Designing a Minibinder for UPF0340 Protein SN16_07195

This site on UPF0340 protein SN16_07195, from Staphylococcaceae, is a polar surface of helices and loops, with acids and arginines among histidines and a tyrosine. A binder must fit against it while compensating any polar groups it takes away from water. The structures and binding effects described here may be plausible, but all are computed and none is measured.

The target sequence: MNEEFARLKNDLDVLIEQLEASDFFKEGEDLLIGCSTSEVMGHHIGKESSMEVAELIFDAFHQAAERNRLNIMFQGCEHINRAVTMEYDVARAHKYPPVSVVPHRSAGGSLSEYAYHHLSRPVVVEHAAADRGVDIGQTLIGMHLHHVAVPFRVEQKTVGKANVTLAYSRPKLIGGPRANY

The starting binder, 93 residues long: GEEEKREYLEKLRELYKKAVEKVVDENGKPNLDAWYKYSNKMVYLYKEVGGLEEAHEIADKIKEKFRKKDLSVEEAKEFLKEVAKKIKEKIEQ

Co-folded model of the target and the binder:
């Protein structure tokens, strides 16, 4: 188990290094993380392993977000309608009304549960419109990305067994040379 | 009760020991990522034992110090020691 976690940590470190070396992280922007710990480790992962994976992922992105002055957000699983956990001040700045839910590993996902307990002033909101997204394990983070979401690519394509997809948001293209009415 | 206090004191001792171990890298220099990680885990423990406002104040200091990136090994360890002492006092009151 420690050897597997060392490989996961290396995958995360390489991914974050590539993101930091690119234009992906921009100061002041919102970063949404979606992660399926079962996809990272395989579908029959035990409760303690699920939370240990959540801890690794939270620590990596929490540190990266602070280094790059980002507003970090964590998507919950479908059992809480993929509601998003973030710091109170982030929700307030966007005027996102908090809701009365506490993510649980069985009904919010392990990453959201871990984040809720380890953020300073956690809140959960129903919907967010983030500027950047990291999706580890095909969690459909696109529903919380500011329209229009555009794929972003780096060399590191996985974290453990989970595929990584990345996206940034750009303004809509209205009335340009490709527009036909 | 007393059993709950013993459990929290053990959590604090284990967390503090690990934090102090990890904040020095292989070259004897400060590991600021580890310091940030473990300092925030101590903030969470502080909240658990009822020190919500104190935890928020410490969390703000953690962010400030992490952004400055000029924390020595000695300063990192002293910060952890001071936070651990405050948490212990909260547990025991």
């Amino acid at each position: 188990m420690n050897e597997e976690f060392a490989r996961l940590k290396n995958d995360l470190d390489v991914l974050i290094e590539q993101l930091e070396a690119s234009d992906f992280f921009k100061e002041g922007e919102d970063l949404l993380i979606g992660c399926s710990t079962s996809e990272v480790m395989g579908h029959h992962i035990g409760k303690e392993s699920s939370m240990e994976v959540a801890e690794l992922i939270f620590d990596a992105f929490h540190q990266a977000a602070e280094r790059n002055r980002l507003n970090i957000m964590f998507q919950g699983c479908e059992h809480i309608n993929r509601a998003v956990t973030m710091e109170y001040d982030v929700a307030r700045a966007h005027k996102y009304p908090p809701v009365s839910v506490v993510p649980h590993r069985s009904a919010g996902g392990s990453l959201s549960e871990y984040a809720y307990h380890h953020l300073s002033r956690p809140v959960v909101v129903e919907h967010a419109a983030a500027d950047r997204g990291v999706d580890i394990g095909q969690t459909l983070i696109g529903m919380h990305l500011h329209h229009v979401a555009v794929p972003f690519r780096v060399e590191q394509k996985t974290v453990g067994k989970a595929n990584v997809t990345l996206a940034y948001s750009r303004p809509k293209l209205i009335g340009g040379p490709r527009a036909n009415y | 009760g007393e059993e709950e206090k013993r459990e929290y004191l053990e959590k604090l001792r284990e967390l503090y020991k690990k934090a102090v171990e990890k904040v020095v890298d292989e070259n004897g220099k400060p590991n600021l990522d580890a310091w940030y990680k473990y300092s925030n885990k101590m903030v969470y423990l502080y909240k658990e034992v009822g020190g919500l406002e104190e935890a928020h104040e410490i969390a703000d200091k953690i962010k400030e110090k992490f952004r400055k990136k000029d924390l020595s090994v000695e300063e990192a360890k002293e910060f952890l020691k001071e936070v651990a002492k405050k948490i212990k006092e909260k547990i025991e009151q």

The binder meets the target with its second helix (including positions 33 to 47) and its third (including 56 to 67). Each candidate is compared with the parent sequence, the best design up to that point. All swaps are in the binder.

What does H56S do on the third helix? Predicted binding is reduced. The histidine rests against target R121, and serine may be too short to replace that support. The candidate has no reliable modelled pose, so its contacts are unknown.

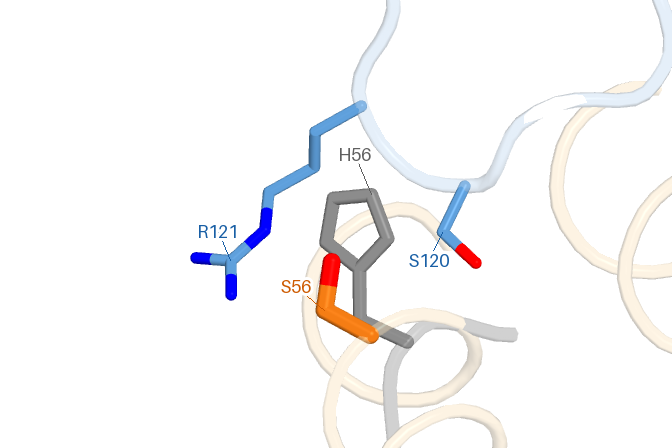
H56S near target S120 and R121, with the old side chain gray, the new one orange and target residues blue. The close-ups each come from a single predicted structure, whose polar contacts are dashed; the text counts only contacts that most of the models share.

How does F66L fare, further along that helix? The calculation strongly disfavors it. The phenylalanine lies against target E66 and R67. Leucine keeps the nonpolar character without the flat ring, but no trustworthy pose emerges to show what goes amiss.

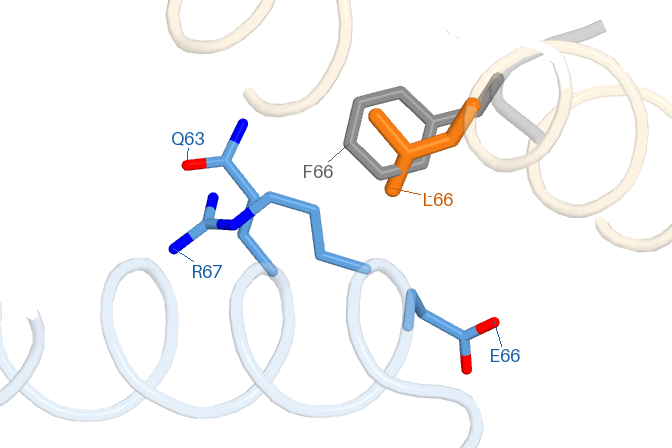
F66L beside target Q63, E66 and R67.

What happens with D33L on the second helix? The predicted effect is strongly negative. The aspartate forms a salt bridge with target R67, touches target Q63 and makes a backbone hydrogen bond with it. Leucine cannot pair with a charge, a plausible cost, though its own placement is uncertain.

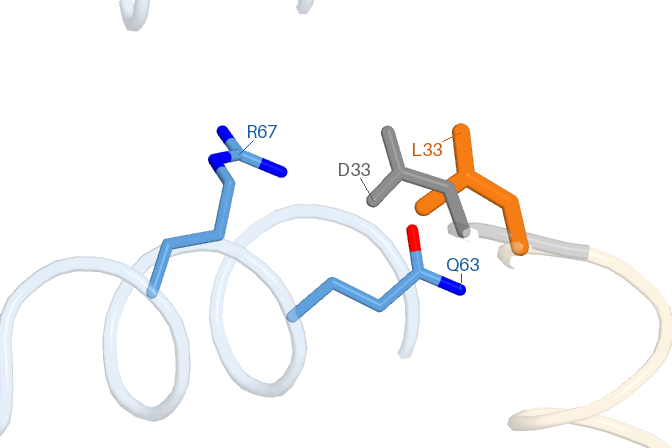
D33L beside target Q63 and R67.

What about Y36F, which removes a hydroxyl? Predicted binding is greatly improved, and this becomes the parent sequence. Both rings sit against target H62, Q63 and E66, so the contacts alone do not explain the gain. The hydroxyl has no evident hydrogen-bond partner there, and removing it may avoid the cost of taking it out of water.

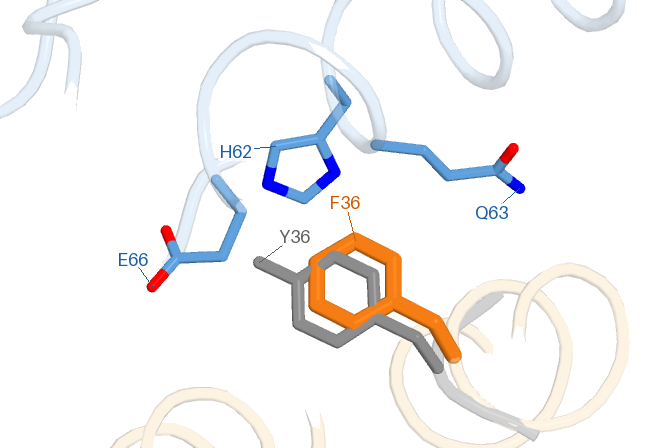
Y36F against target H62, Q63 and E66.

How does the model respond to K37F? It rates this candidate less likely to bind. The lysine touches target D59 and forms a salt bridge with it. Phenylalanine contacts target E55 and D59 but offers neither a countercharge, and binder K41 loses its hydrogen bond to target Y114. Either loss could contribute.

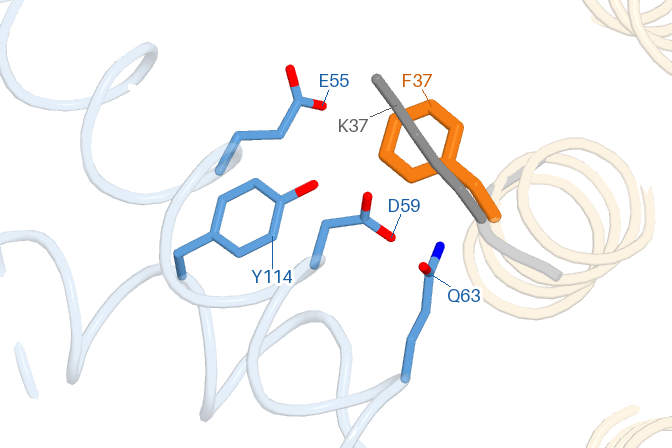
K37F among target E55, D59, Q63 and Y114.

What if the ring at 36 gives way to a branched chain, in F36I? Predicted binding is reduced. Isoleucine keeps the contact with target E66 but loses H62 and Q63, suggesting that it cannot span this patch as a ring does.

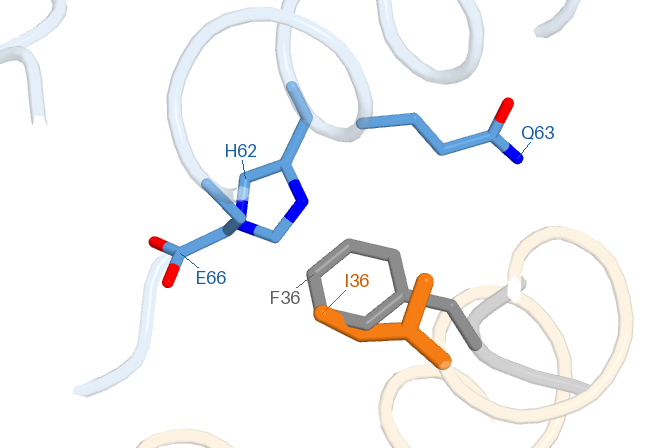
F36I near target H62, Q63 and E66.

How does D33V compare with the parent sequence? It is heavily disfavored by the calculation. Valine still touches target Q63, but the hydrogen bond to it and the salt bridge to target R67 disappear. As with leucine, the likely problem is a hydrocarbon facing polar partners.

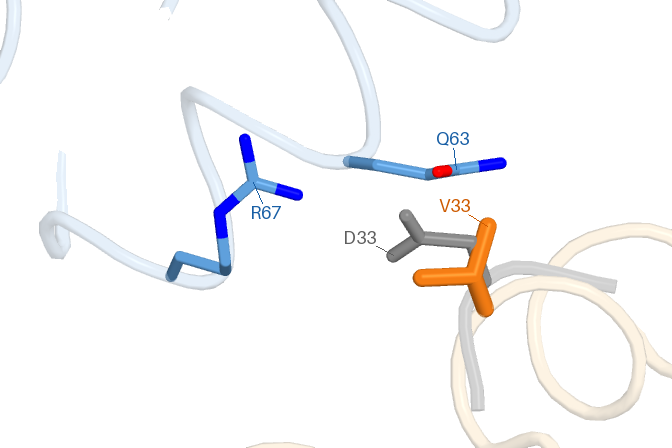
D33V near target Q63 and R67.

What does adding a hydroxyl do in F66Y? Predicted binding is essentially unchanged, and the parent sequence stays. Here the phenylalanine touches target Q63, E66 and R67. Tyrosine keeps the E66 and R67 contacts, and its hydroxyl gains no evident bond.

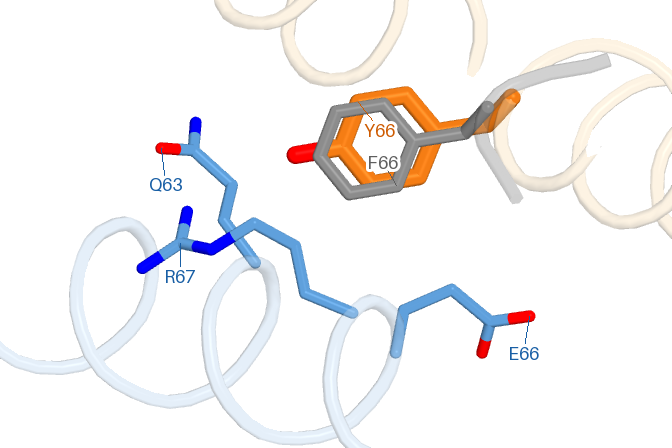
F66Y beside target Q63, E66 and R67.

And F66V at the same position? The predicted effect is positive, and the swap is carried forward. Valine touches only target E66, but neighbors gain contacts: binder D33 now packs against target R67, binder K47 against target S120, and binder R67 makes a backbone hydrogen bond with target R69. The helices may settle differently around valine. Given the leucine result, obtained on an earlier parent sequence, smaller is not a general rule.

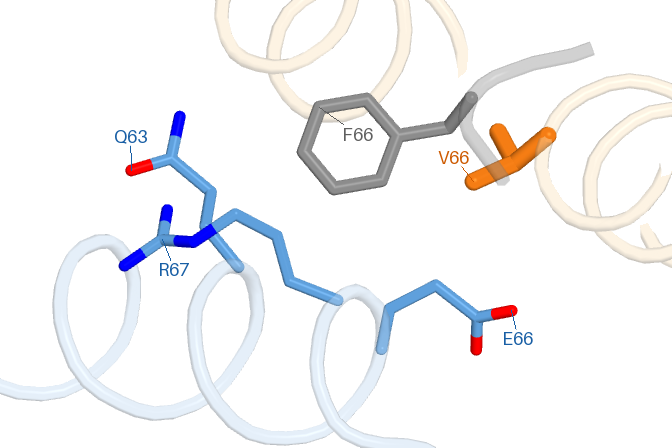
F66V beside target Q63, E66 and R67.

What does F36I do now that V66 is present? Predicted binding is sharply reduced. Isoleucine reaches target Q63 and E66 but again misses H62. Binder K41 also loses a salt bridge to target D59, and binder K47 its packing against target S120. In both backgrounds, the ring appears to seat the second helix better.

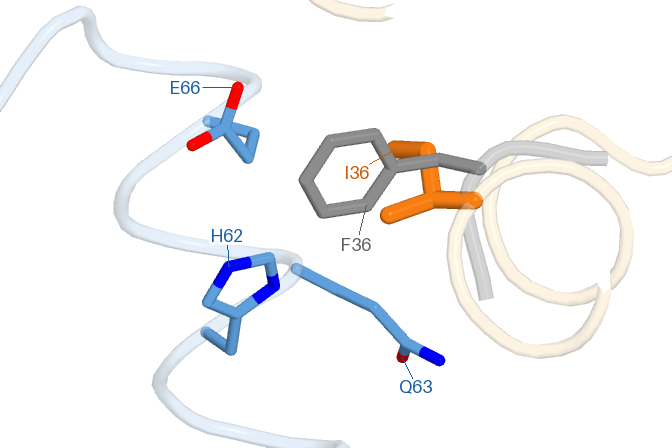
F36I near target H62, Q63 and E66.

What follows from combining F36W, K41Q, Y44A and K47D? By the model, this candidate is far less likely to bind, and no dependable pose is found. The swaps enlarge the ring at 36, remove the charge that pairs with target E55 and D59, and strip away the ring lying on target H117 and H118. They also put an acid where lysine donates hydrogen bonds to the backbone of target L119 and S120. No single swap can be blamed.

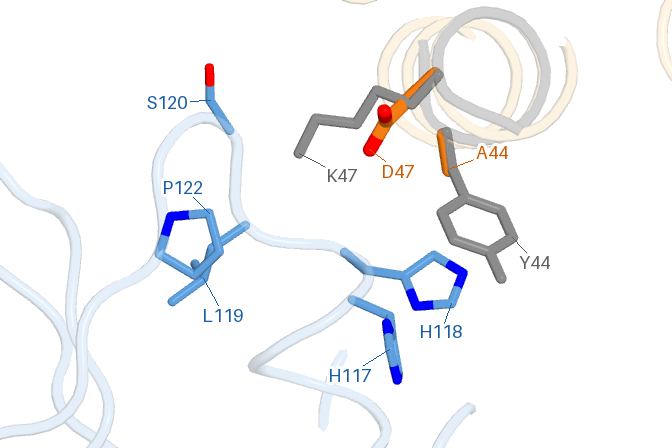
K47D and Y44A near target H117, H118, L119, S120 and P122, with the candidate laid onto the parent sequence's pose.

How about F36Y, Y44H, A59G and K63Y together? The predicted effect is strongly negative. The binder shifts: its Y36 hydrogen-bonds to target H62 and E87, its H44 bonds to the backbone of target H117 and L119, and its Y63 lies against target E87 and D89. Position 59 only grazes target S120 either way. Binder D33 loses its hydrogen bond to target Q63 and its salt bridge to target R67. The new contacts apparently do not repay what the move costs.

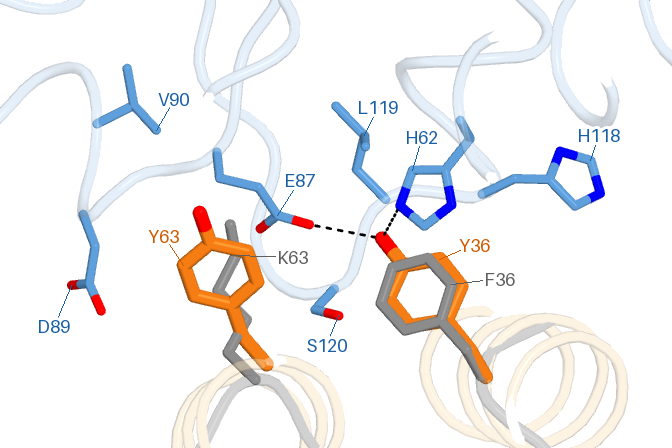
F36Y and K63Y near target H62, E87, D89 and H118, with the old binder laid onto the new pose.

What does a small polar residue do, in D33S? The calculation strongly disfavors it. Serine hydrogen-bonds to target Q63 but has no contact with target R67. Leaving that arginine without its partner probably matters, as it seems to with valine.

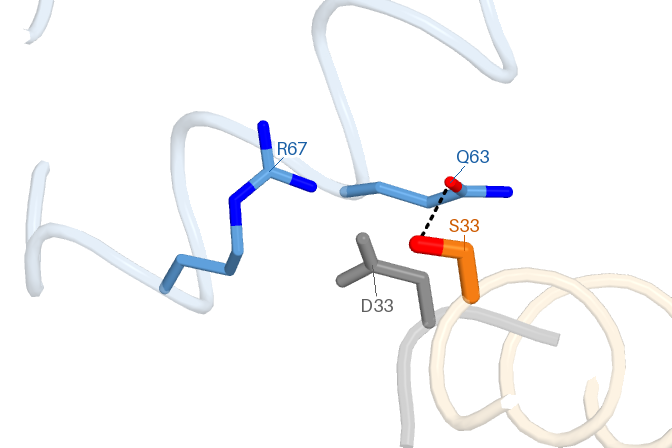
D33S near target Q63 and R67.

What is the effect of D60N, which keeps the shape and removes the charge? Predicted binding is greatly reduced. The aspartate forms a salt bridge with target R121, while asparagine holds no lasting contact. Binder E53 takes up the arginine and binder H56 bonds to target S120, but binder K47 loses its packing there. The acid's exact position seems important.

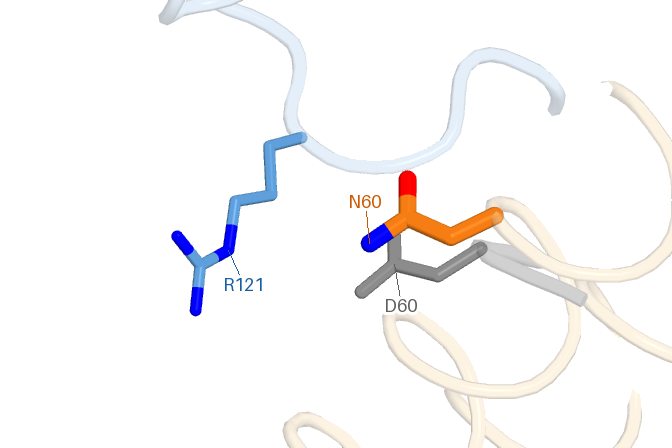
D60N near target R121.

How do N40S, K47R, A59L and R67H fare as a set? The model finds binding much less likely. Position 40 still only brushes target H62. Binder R47 bonds to the backbone of target Y116 and L119, rather than L119 and S120, and touches target P122. Binder L59 rests on target S120, and binder H67 trades a salt bridge with target E66 for a hydrogen bond. The bridge from binder D60 to target R121 is lost, echoing D60N, though the responsible swap is not isolated.

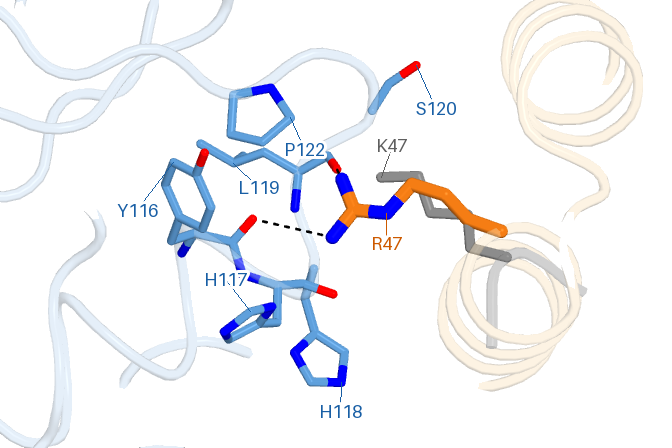
K47R near target Y116, L119, S120 and P122.

What comes of D33S, K37I, Y44M and R67H together? Predicted binding is improved, and all are kept. Binder S33 now hydrogen-bonds to both target Q63 and R67. Binder I37 gives up the salt bridge to target D59 and packs on D59 and Q63, while binder M44 contacts target H118 and L119 instead of H117 and H118. Binder H67 bonds to the side chain and backbone of target E66 and rests against target R69. Binder N40 gains a bond to the backbone of target H118, although binder K47 loses its packing on target S120. No swap can claim the credit, but the contrast with D33S alone shows that context matters.

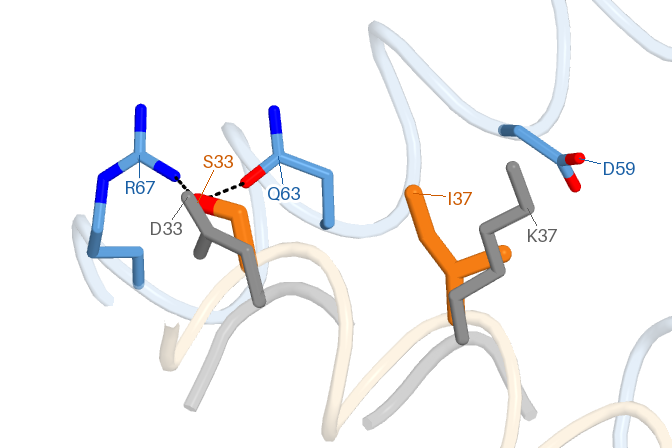
D33S and K37I beside target D59, Q63 and R67.

This candidate is the best overall, with a confidently modelled interface and predicted binding far better than at the start. It carries D33S, Y36F, K37I, Y44M, F66V and R67H.

The final sequence: GEEEKREYLEKLRELYKKAVEKVVDENGKPNLSAWFIYSNKMVMLYKEVGGLEEAHEIADKIKEKVHKKDLSVEEAKEFLKEVAKKIKEKIEQ

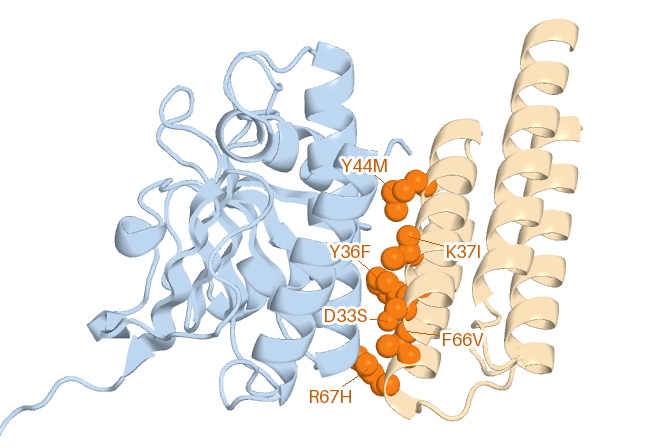
The final complex, with the target pale blue, the binder pale orange and side chains that differ from the start as orange spheres.

What does this target want? The predictions favor phenylalanine at binder position 36, spanning target H62, Q63 and E66, and an acid at 60, with histidine at 56, to hold target R121. They favor valine at 66 and a polar residue at 33 that engages both target Q63 and R67: aspartate, or serine in the company of I37, M44 and H67. The best model also keeps binder K41 against target E55, D59 and Y114, and binder N40 and K47 along the backbone of target H118 to S120, though none was tested alone.

The calculations argue against leucine or valine at 33, isoleucine or tyrosine at 36, phenylalanine at 37, serine at 56, leucine at 66, and changes that leave target R67 without a partner or part target R121 from binder D60.